# Design review: an antibody Fv against a DUF2850 domain-containing protein

The target was a DUF2850 domain-containing protein from Pseudomonadota.

Target sequence: MIKKQSGNASSQFLLWLLVLVNTAGIAYYYYNTEIKAKQIPNLVGTWSGVNLTVSDEKGYKTWDDKTVTITEQQDRRFRGTFTYADGTKNFFGVIYPDNKSFTWVSTPSHGFVHGRILDDNTIGTCYVETWEHATAGCATLSRQK

Starting Fv, with heavy (HC) and light (LC) chains each numbered sequentially: VH: QVQLQESGPGLVKPSETLSLTCTVSGFSVSEYFLHWVRQAPGKGLEWLGVITNSGTAKYNTPFTSRLTISVDTSKNQFSLKLSSVTAADTAVYYCARPSDEAFAHWGQGTLVTVSS VL: EIVLTQSPDFQSVTPKEKVTITCRASQSVTFSLHWYQQKPDQSPKLLIKHADVLASGIPSRFSGSGSGTDFTLTINSLEAEDAATYYCQQARILTATFGQGTKLEIK

Predicted complex (target, then binder):
Amino acid sequence: MIKKQSGNASSQFLLWLLVLVNTAGIAYYYYNTEIKAKQIPNLVGTWSGVNLTVSDEKGYKTWDDKTVTITEQQDRRFRGTFTYADGTKNFFGVIYPDNKSFTWVSTPSHGFVHGRILDDNTIGTCYVETWEHATAGCATLSRQK
Amino acid sequence: QVQLQESGPGLVKPSETLSLTCTVSGFSVSEYFLHWVRQAPGKGLEWLGVITNSGTAKYNTPFTSRLTISVDTSKNQFSLKLSSVTAADTAVYYCARPSDEAFAHWGQGTLVTVSS
Amino acid sequence: EIVLTQSPDFQSVTPKEKVTITCRASQSVTFSLHWYQQKPDQSPKLLIKHADVLASGIPSRFSGSGSGTDFTLTINSLEAEDAATYYCQQARILTATFGQGTKLEIK
Repeated sequence: MIKKQSGNASSQFLLWLLVLVNTAGIAYYYYNTEIKAKQIPNLVGTWSGVNLTVSDEKGYKTWDDKTVTITEQQDRRFRGTFTYADGTKNFFGVIYPDNKSFTWVSTPSHGFVHGRILDDNTIGTCYVETWEHATAGCATLSRQK
Repeated sequence: QVQLQESGPGLVKPSETLSLTCTVSGFSVSEYFLHWVRQAPGKGLEWLGVITNSGTAKYNTPFTSRLTISVDTSKNQFSLKLSSVTAADTAVYYCARPSDEAFAHWGQGTLVTVSS
Repeated sequence: EIVLTQSPDFQSVTPKEKVTITCRASQSVTFSLHWYQQKPDQSPKLLIKHADVLASGIPSRFSGSGSGTDFTLTINSLEAEDAATYYCQQARILTATFGQGTKLEIK
């Protein structure tokens, strides 16, 4: 029994093609399920919307002009500002490892924001604070130009 | 302990420049929009202007040609200069800081008299 | 510019009576309307913020109402210490304005 001569090169060629096709299929699947799904969202921009709050001091209020600006993002870490009648606050936040949620803190403040990335142009934010007055509020914010 | 205190000359000659400083403590001038308000004797409150965090000022319309508001972050102070004063500029001058949109914090006020 | 007009300019009132002061804005300020009390030789004191929210330490006999252009400050049972001048102020825009003031005196 020496070696198989006929068809050996054709059979090896077809085997290599099947390996390449399966490898490309596995790589495509891995890219779509693991790499692409883990891309960090870019939150840089100006976001605005209606803010609905409830507090021990003010009761139920609707604020129709909430605007925030995320000015800078490095990986999951971002910063921004928002301006209100009192002045400008800086905030500093992070995107959660799931790439779907974020949190931020601002200064001066005794509270923080929980947020969700709803789509490329929409985020949901909820603010909570316990000092000096208990306040909770949520806004759906849309990306502006 | 938020505090604001006005300081400056109590007497200014007509046609000269009125210059006042507000010294603040318990917060940084870089954190808030800061306001000047005045009150002539027996009269109501008159808003003069505001200095923003970025150092940009906005003034009440009658004062746009004579009024300058500035900030000194190293001294935690902001200032008012009103040029070409007349007797009509005799007033108590207040500095004020907002909290939750409203002027929750006021200086004690300083009377400036414009007289020869 | 947003002009605020108060009414009345002056009112002489009896202790324990209800007092109502109005403020009318030349355009909507939503609820960004604040009220101050000023006694002679004192700085103004914040009473009501956002039209109807009592400031810290203010007695419950003070209340506010309104939105948009028409606002009311109410003192439900006037006390002697409430003799003062009252001002409304808008914060809808950065260029604040005050009403002309309402002076309350005790009969």

All structures and outcomes here were predicted by computation, not measured.

## 1. LC S32N

LC S32N gave a predicted gain over the starting design and became the parent. Neither serine nor asparagine at this CDR-L1 position held a steady contact with the target, although HC E101 began to pack against target Y84. The benefit may have been indirect, as the site's own contacts did not explain it.

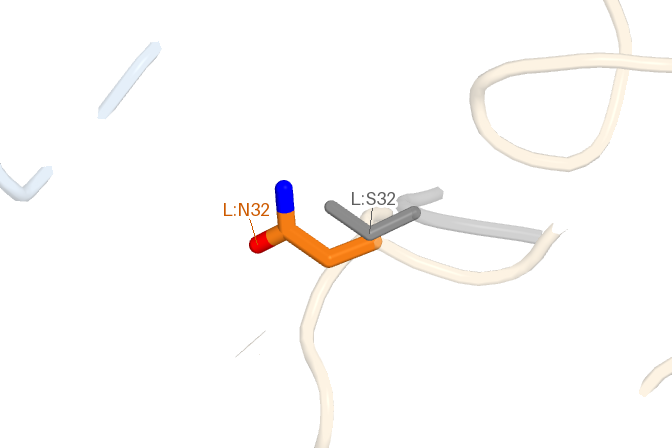
LC S32N, with the old side chain gray and the new one orange; target residues, blue in other close-ups, were too distant to draw. Dashes in these pictures mark polar contacts in a single prediction; the text follows the consensus of the predictions, so the two can differ.

## 2. LC R92N

LC R92N left predicted binding essentially unchanged, and the parent was kept. In CDR-L3, the arginine had formed salt bridges with target D64 and D65, whereas asparagine only grazed target A85. New packing between LC I93 and target Y84 may have offset the lost charge pairs.

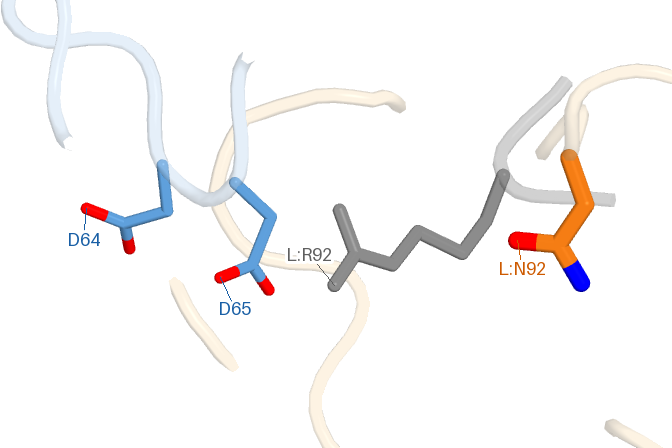
LC R92N beside target D64 and D65.

## 3. LC T30S + LC V53I

The mutant LC T30S + LC V53I was expected to be a weaker binder and was set aside. The CDR-L1 serine lost threonine's faint contact with target D64, while the CDR-L2 isoleucine lay against target E57 and K58 as valine had. Elsewhere, HC E101 left target Y84, and LC R92 lost its salt bridge to target D65. Neither edit could be blamed individually.

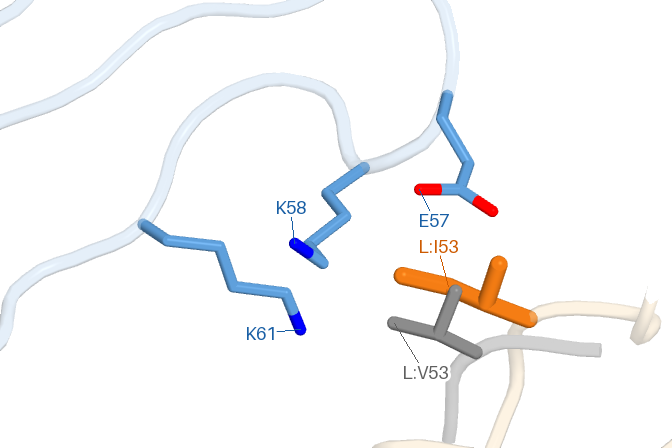
LC V53I with target E57, K58 and K61.

## 4. LC A91L

LC A91L was predicted to boost binding and joined LC S32N in the parent. Alanine at this CDR-L3 position had scarcely reached target A85, but leucine packed against it. The longer nonpolar side chain probably filled space beside the target's methyl group.

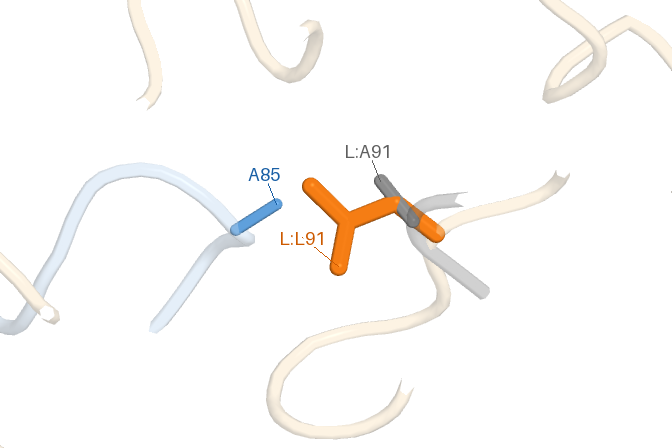
LC A91L next to target A85.

## 5. HC Y32R

HC Y32R made no appreciable difference to predicted binding and was not adopted. Both tyrosine and arginine rested against target D86 from CDR-H1, and LC F31 picked up contact with target W63. The new positive charge formed no salt bridge with the aspartate, suggesting that this position mainly supplied packing surface.

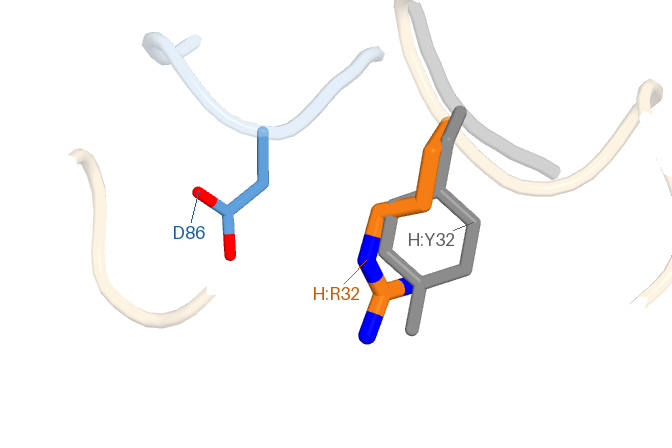
HC Y32R alongside target D86.

## 6. HC N53T + LC F31S

HC N53T + LC F31S produced a predicted gain, and both edits were carried forward. In CDR-H2, asparagine had brushed target G87 and T88, and threonine brushed only T88. In CDR-L1, serine kept phenylalanine's contact with target K61 and added hydrogen bonds to the backbone of target T62, including one from its own backbone.

LC T30 also bonded to that backbone, and HC E101 gained a salt bridge to target K66 while nearing the like-charged target D65. LC V53 lost contact with target E57. The small serine plausibly let CDR-L1 settle against the target strand, but neither edit was tested alone.

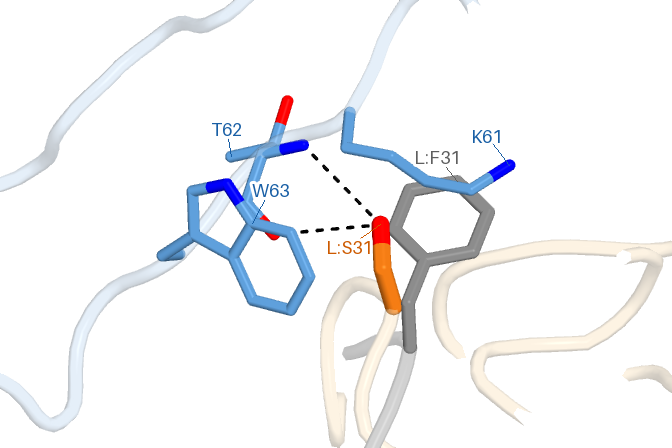
LC F31S with target K61, T62 and W63.

## 7. HC D100E

HC D100E brought a large predicted loss and was dropped. Like the CDR-H3 aspartate, glutamate formed a salt bridge with target K58, made a backbone hydrogen bond to target D86 and sat near the like-charged target E57. LC V53 even regained contact with E57. These contacts did not explain the loss, though the extra methylene may have fitted poorly.

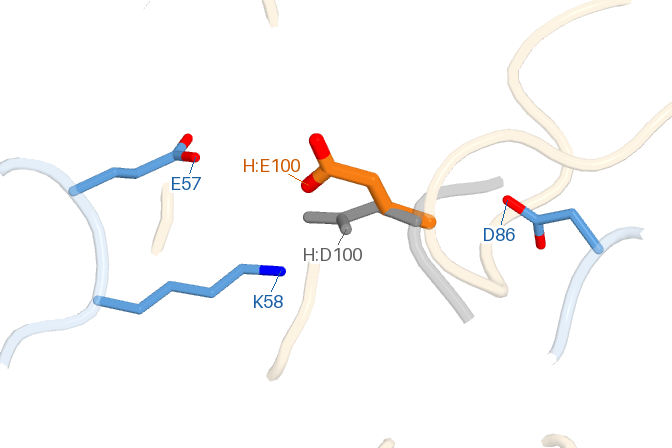
HC D100E among target E57, K58 and D86.

## 8. HC D100L

With HC D100L, the Fv was expected to be a much weaker binder, so the parent stood. The mutant could not be placed reliably on the target, leaving its contacts unknown. Leucine could not have kept the salt bridge to target K58, and a nonpolar group probably suited these charged surroundings badly. Taken with the glutamate result, this suggested that both length and charge mattered.

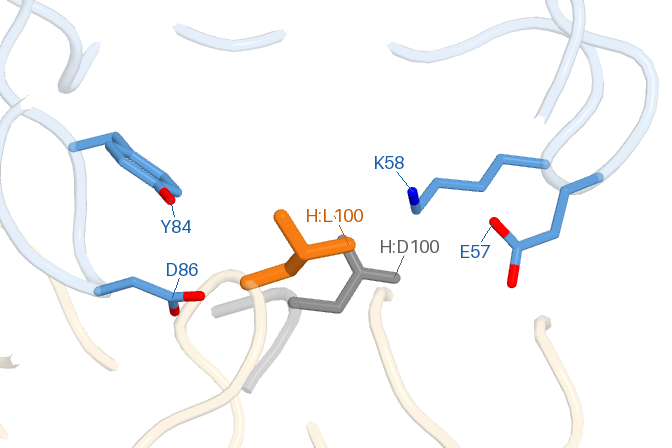
HC D100L laid onto the parent's pose, with target E57, K58, Y84 and D86.

## 9. HC P98H + LC R92N

HC P98H + LC R92N was predicted to diminish binding sharply and was discarded. In the parent, the CDR-H3 proline lay against target D86, while the arginine paired with target D64 and contacted target D65. No dependable binding arrangement emerged for the mutant. Because LC R92N had been neutral on an earlier parent, the histidine was the likelier cause, but it was not isolated.

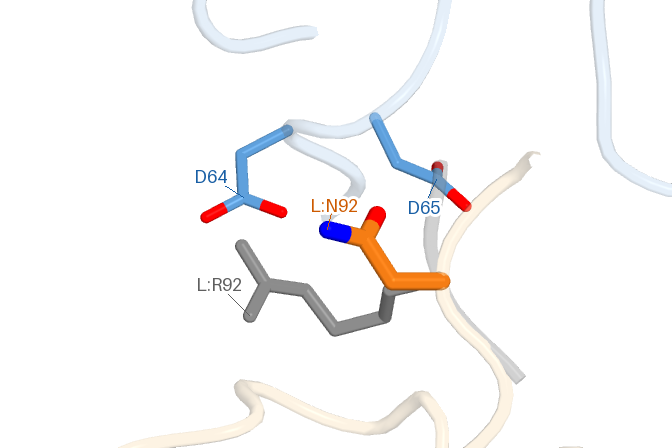
LC R92N laid onto the parent's pose, near target D64 and D65.

## 10. HC P98L

A predicted loss followed HC P98L, and proline was retained. Leucine preserved the contact with target D86 and also reached target A85, while HC E31 and HC T53 gained hydrogen bonds to target T88. However, HC E101 came away from target Y84, and LC T30 from target T62. Proline's rigid ring may have held CDR-H3 in a shape that served both chains.

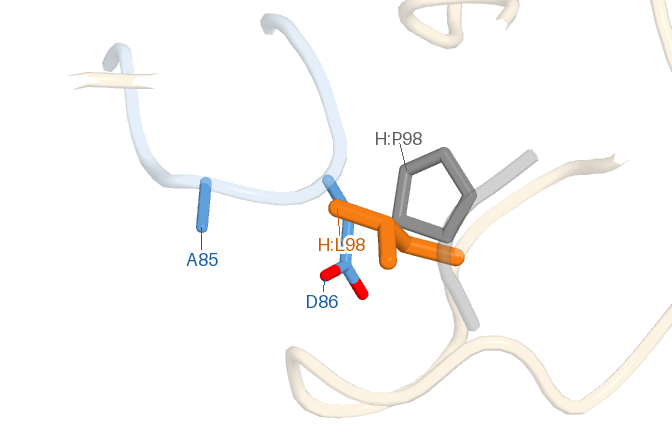
HC P98L beside target A85 and D86.

## 11. HC E101D

HC E101D was predicted to diminish binding and was not kept. The shorter CDR-H3 side chain still touched target A85, and the backbone hydrogen bond to target D86 survived. But it lost the salt bridge to target K66 and the packing against target Y84, and its charge now lay near target D86 instead of D65. CDR-L1 also lost hydrogen bonds to target T62. Glutamate's reach therefore appeared to matter.

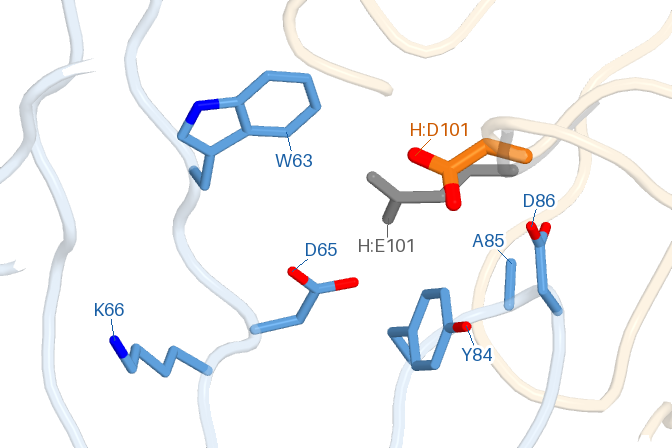
HC E101D with target W63, D65, K66, Y84, A85 and D86.

## 12. HC F33V + LC K49N

The mutant HC F33V + LC K49N was expected to be a far weaker binder and was rejected. The CDR-H1 phenylalanine had spanned target T83, D86, G87 and T88, whereas valine kept only the packing and backbone hydrogen bond with D86. In the LC framework, asparagine traded lysine's salt bridge to target E57 for a glancing contact with target K58.

The Fv shifted, gaining HC hydrogen bonds to target T88 as HC E101 lost target K66 and Y84. Both the smaller packing surface and the missing charge could have contributed, and this mutant did not separate them.

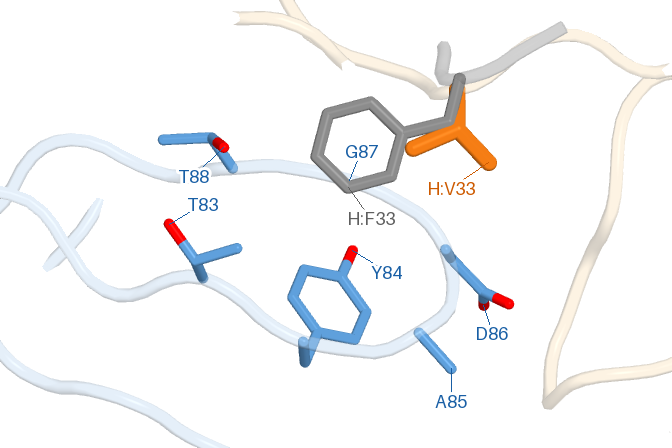
HC F33V against the target stretch from T83 to T88.

## 13. LC S31R

LC S31R caused a large predicted loss, so serine stayed. Arginine gave up the hydrogen bonds to target T62 and placed a positive charge near target K61. LC T30 also lost its hold on T62, and HC E101 its salt bridge to target K66. Repulsion and bulk probably kept CDR-L1 from lying along the strand.

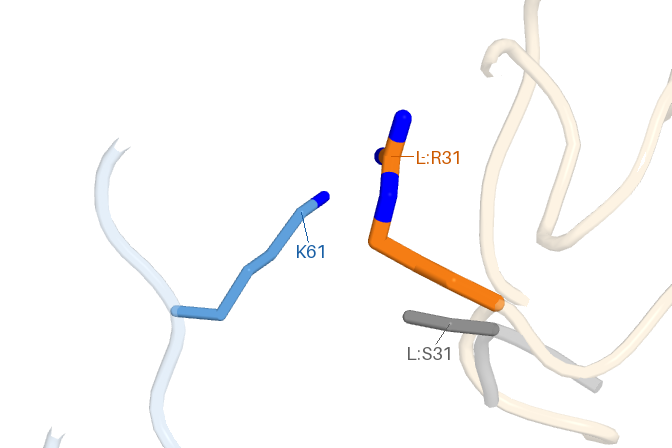
LC S31R near target K61, with the parent laid onto the mutant's pose.

## 14. LC K49N

On its own, LC K49N was predicted to diminish binding greatly, and it was not adopted. A hydrogen bond to target K58 replaced the salt bridge to target E57. HC D100 came near the like-charged target D86, HC E101 lost target K66 and Y84, and LC T30 lost its bond to target T62. The lysine's charge pair seemed to help position the whole Fv. Since this edit sufficed for a large loss, the separate cost of HC F33V remained unknown.

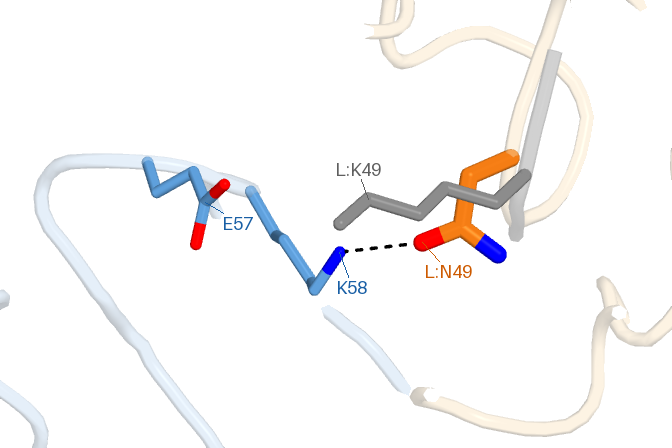
LC K49N with target E57 and K58.

## 15. HC D100N + LC N32R

HC D100N + LC N32R gave a large predicted loss and left the parent in place. The neutral HC asparagine hydrogen-bonded to target E57 and K58 and kept the backbone bond to target D86, but forfeited the K58 salt bridge. The LC arginine packed against target W63, as its predecessor had, and added a salt bridge to target D65. Meanwhile, HC E101 lost target K66, and LC T30 lost its bond to target T62. The new interactions apparently failed to compensate, though either edit could have been responsible.

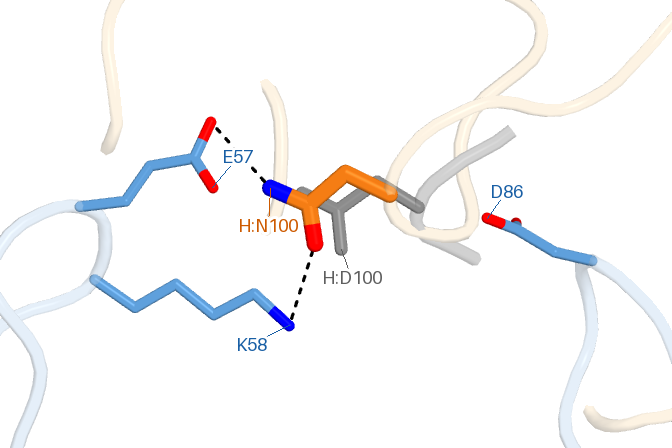
HC D100N with target E57, K58 and D86.

## The best design and what the target favored

The best design came from mutant 6 and carried HC N53T + LC F31S + LC S32N + LC A91L. It was expected to be a much stronger binder than the starting Fv, with moderate confidence in its modelled interface.

Final sequence: VH: QVQLQESGPGLVKPSETLSLTCTVSGFSVSEYFLHWVRQAPGKGLEWLGVITTSGTAKYNTPFTSRLTISVDTSKNQFSLKLSSVTAADTAVYYCARPSDEAFAHWGQGTLVTVSS VL: EIVLTQSPDFQSVTPKEKVTITCRASQSVTSNLHWYQQKPDQSPKLLIKHADVLASGIPSRFSGSGSGTDFTLTINSLEAEDAATYYCQQLRILTATFGQGTKLEIK

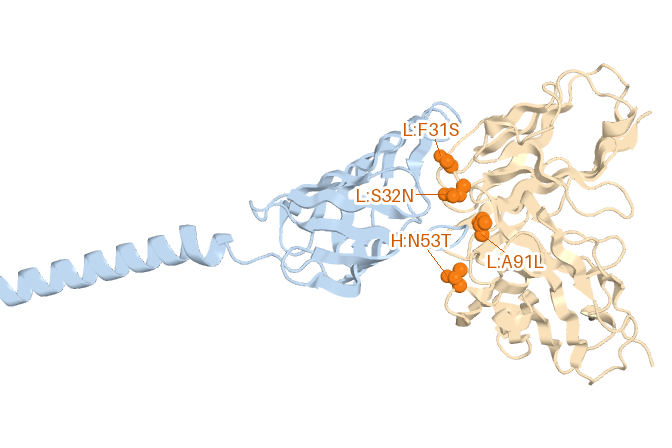
The final complex, with the target pale blue, the binder pale orange and side chains that differ from the start as orange spheres.

The predictions favored an HC gathered around target D86, with backbone hydrogen bonds from HC F33, D100 and E101 and packing from HC Y32, F33 and P98. Proline was preferred at HC 98, and the acids needed particular lengths: aspartate at HC 100 for target K58, and glutamate at HC 101 for target K66.

On the LC, they favored lysine at 49 opposite target E57, leucine at 91 against target A85, and asparagine at 32. A small serine at LC 31, introduced together with HC T53, suited the backbone of target T62. HC 32 and LC 92 each tolerated the substitution tried alone.

The predictions argued against swapping aspartate and glutamate in CDR-H3, making HC 100 nonpolar, removing the LC K49 charge or placing a bulky cation beside target K61. New contacts elsewhere generally did not repay losing those with target T62, K66 and Y84.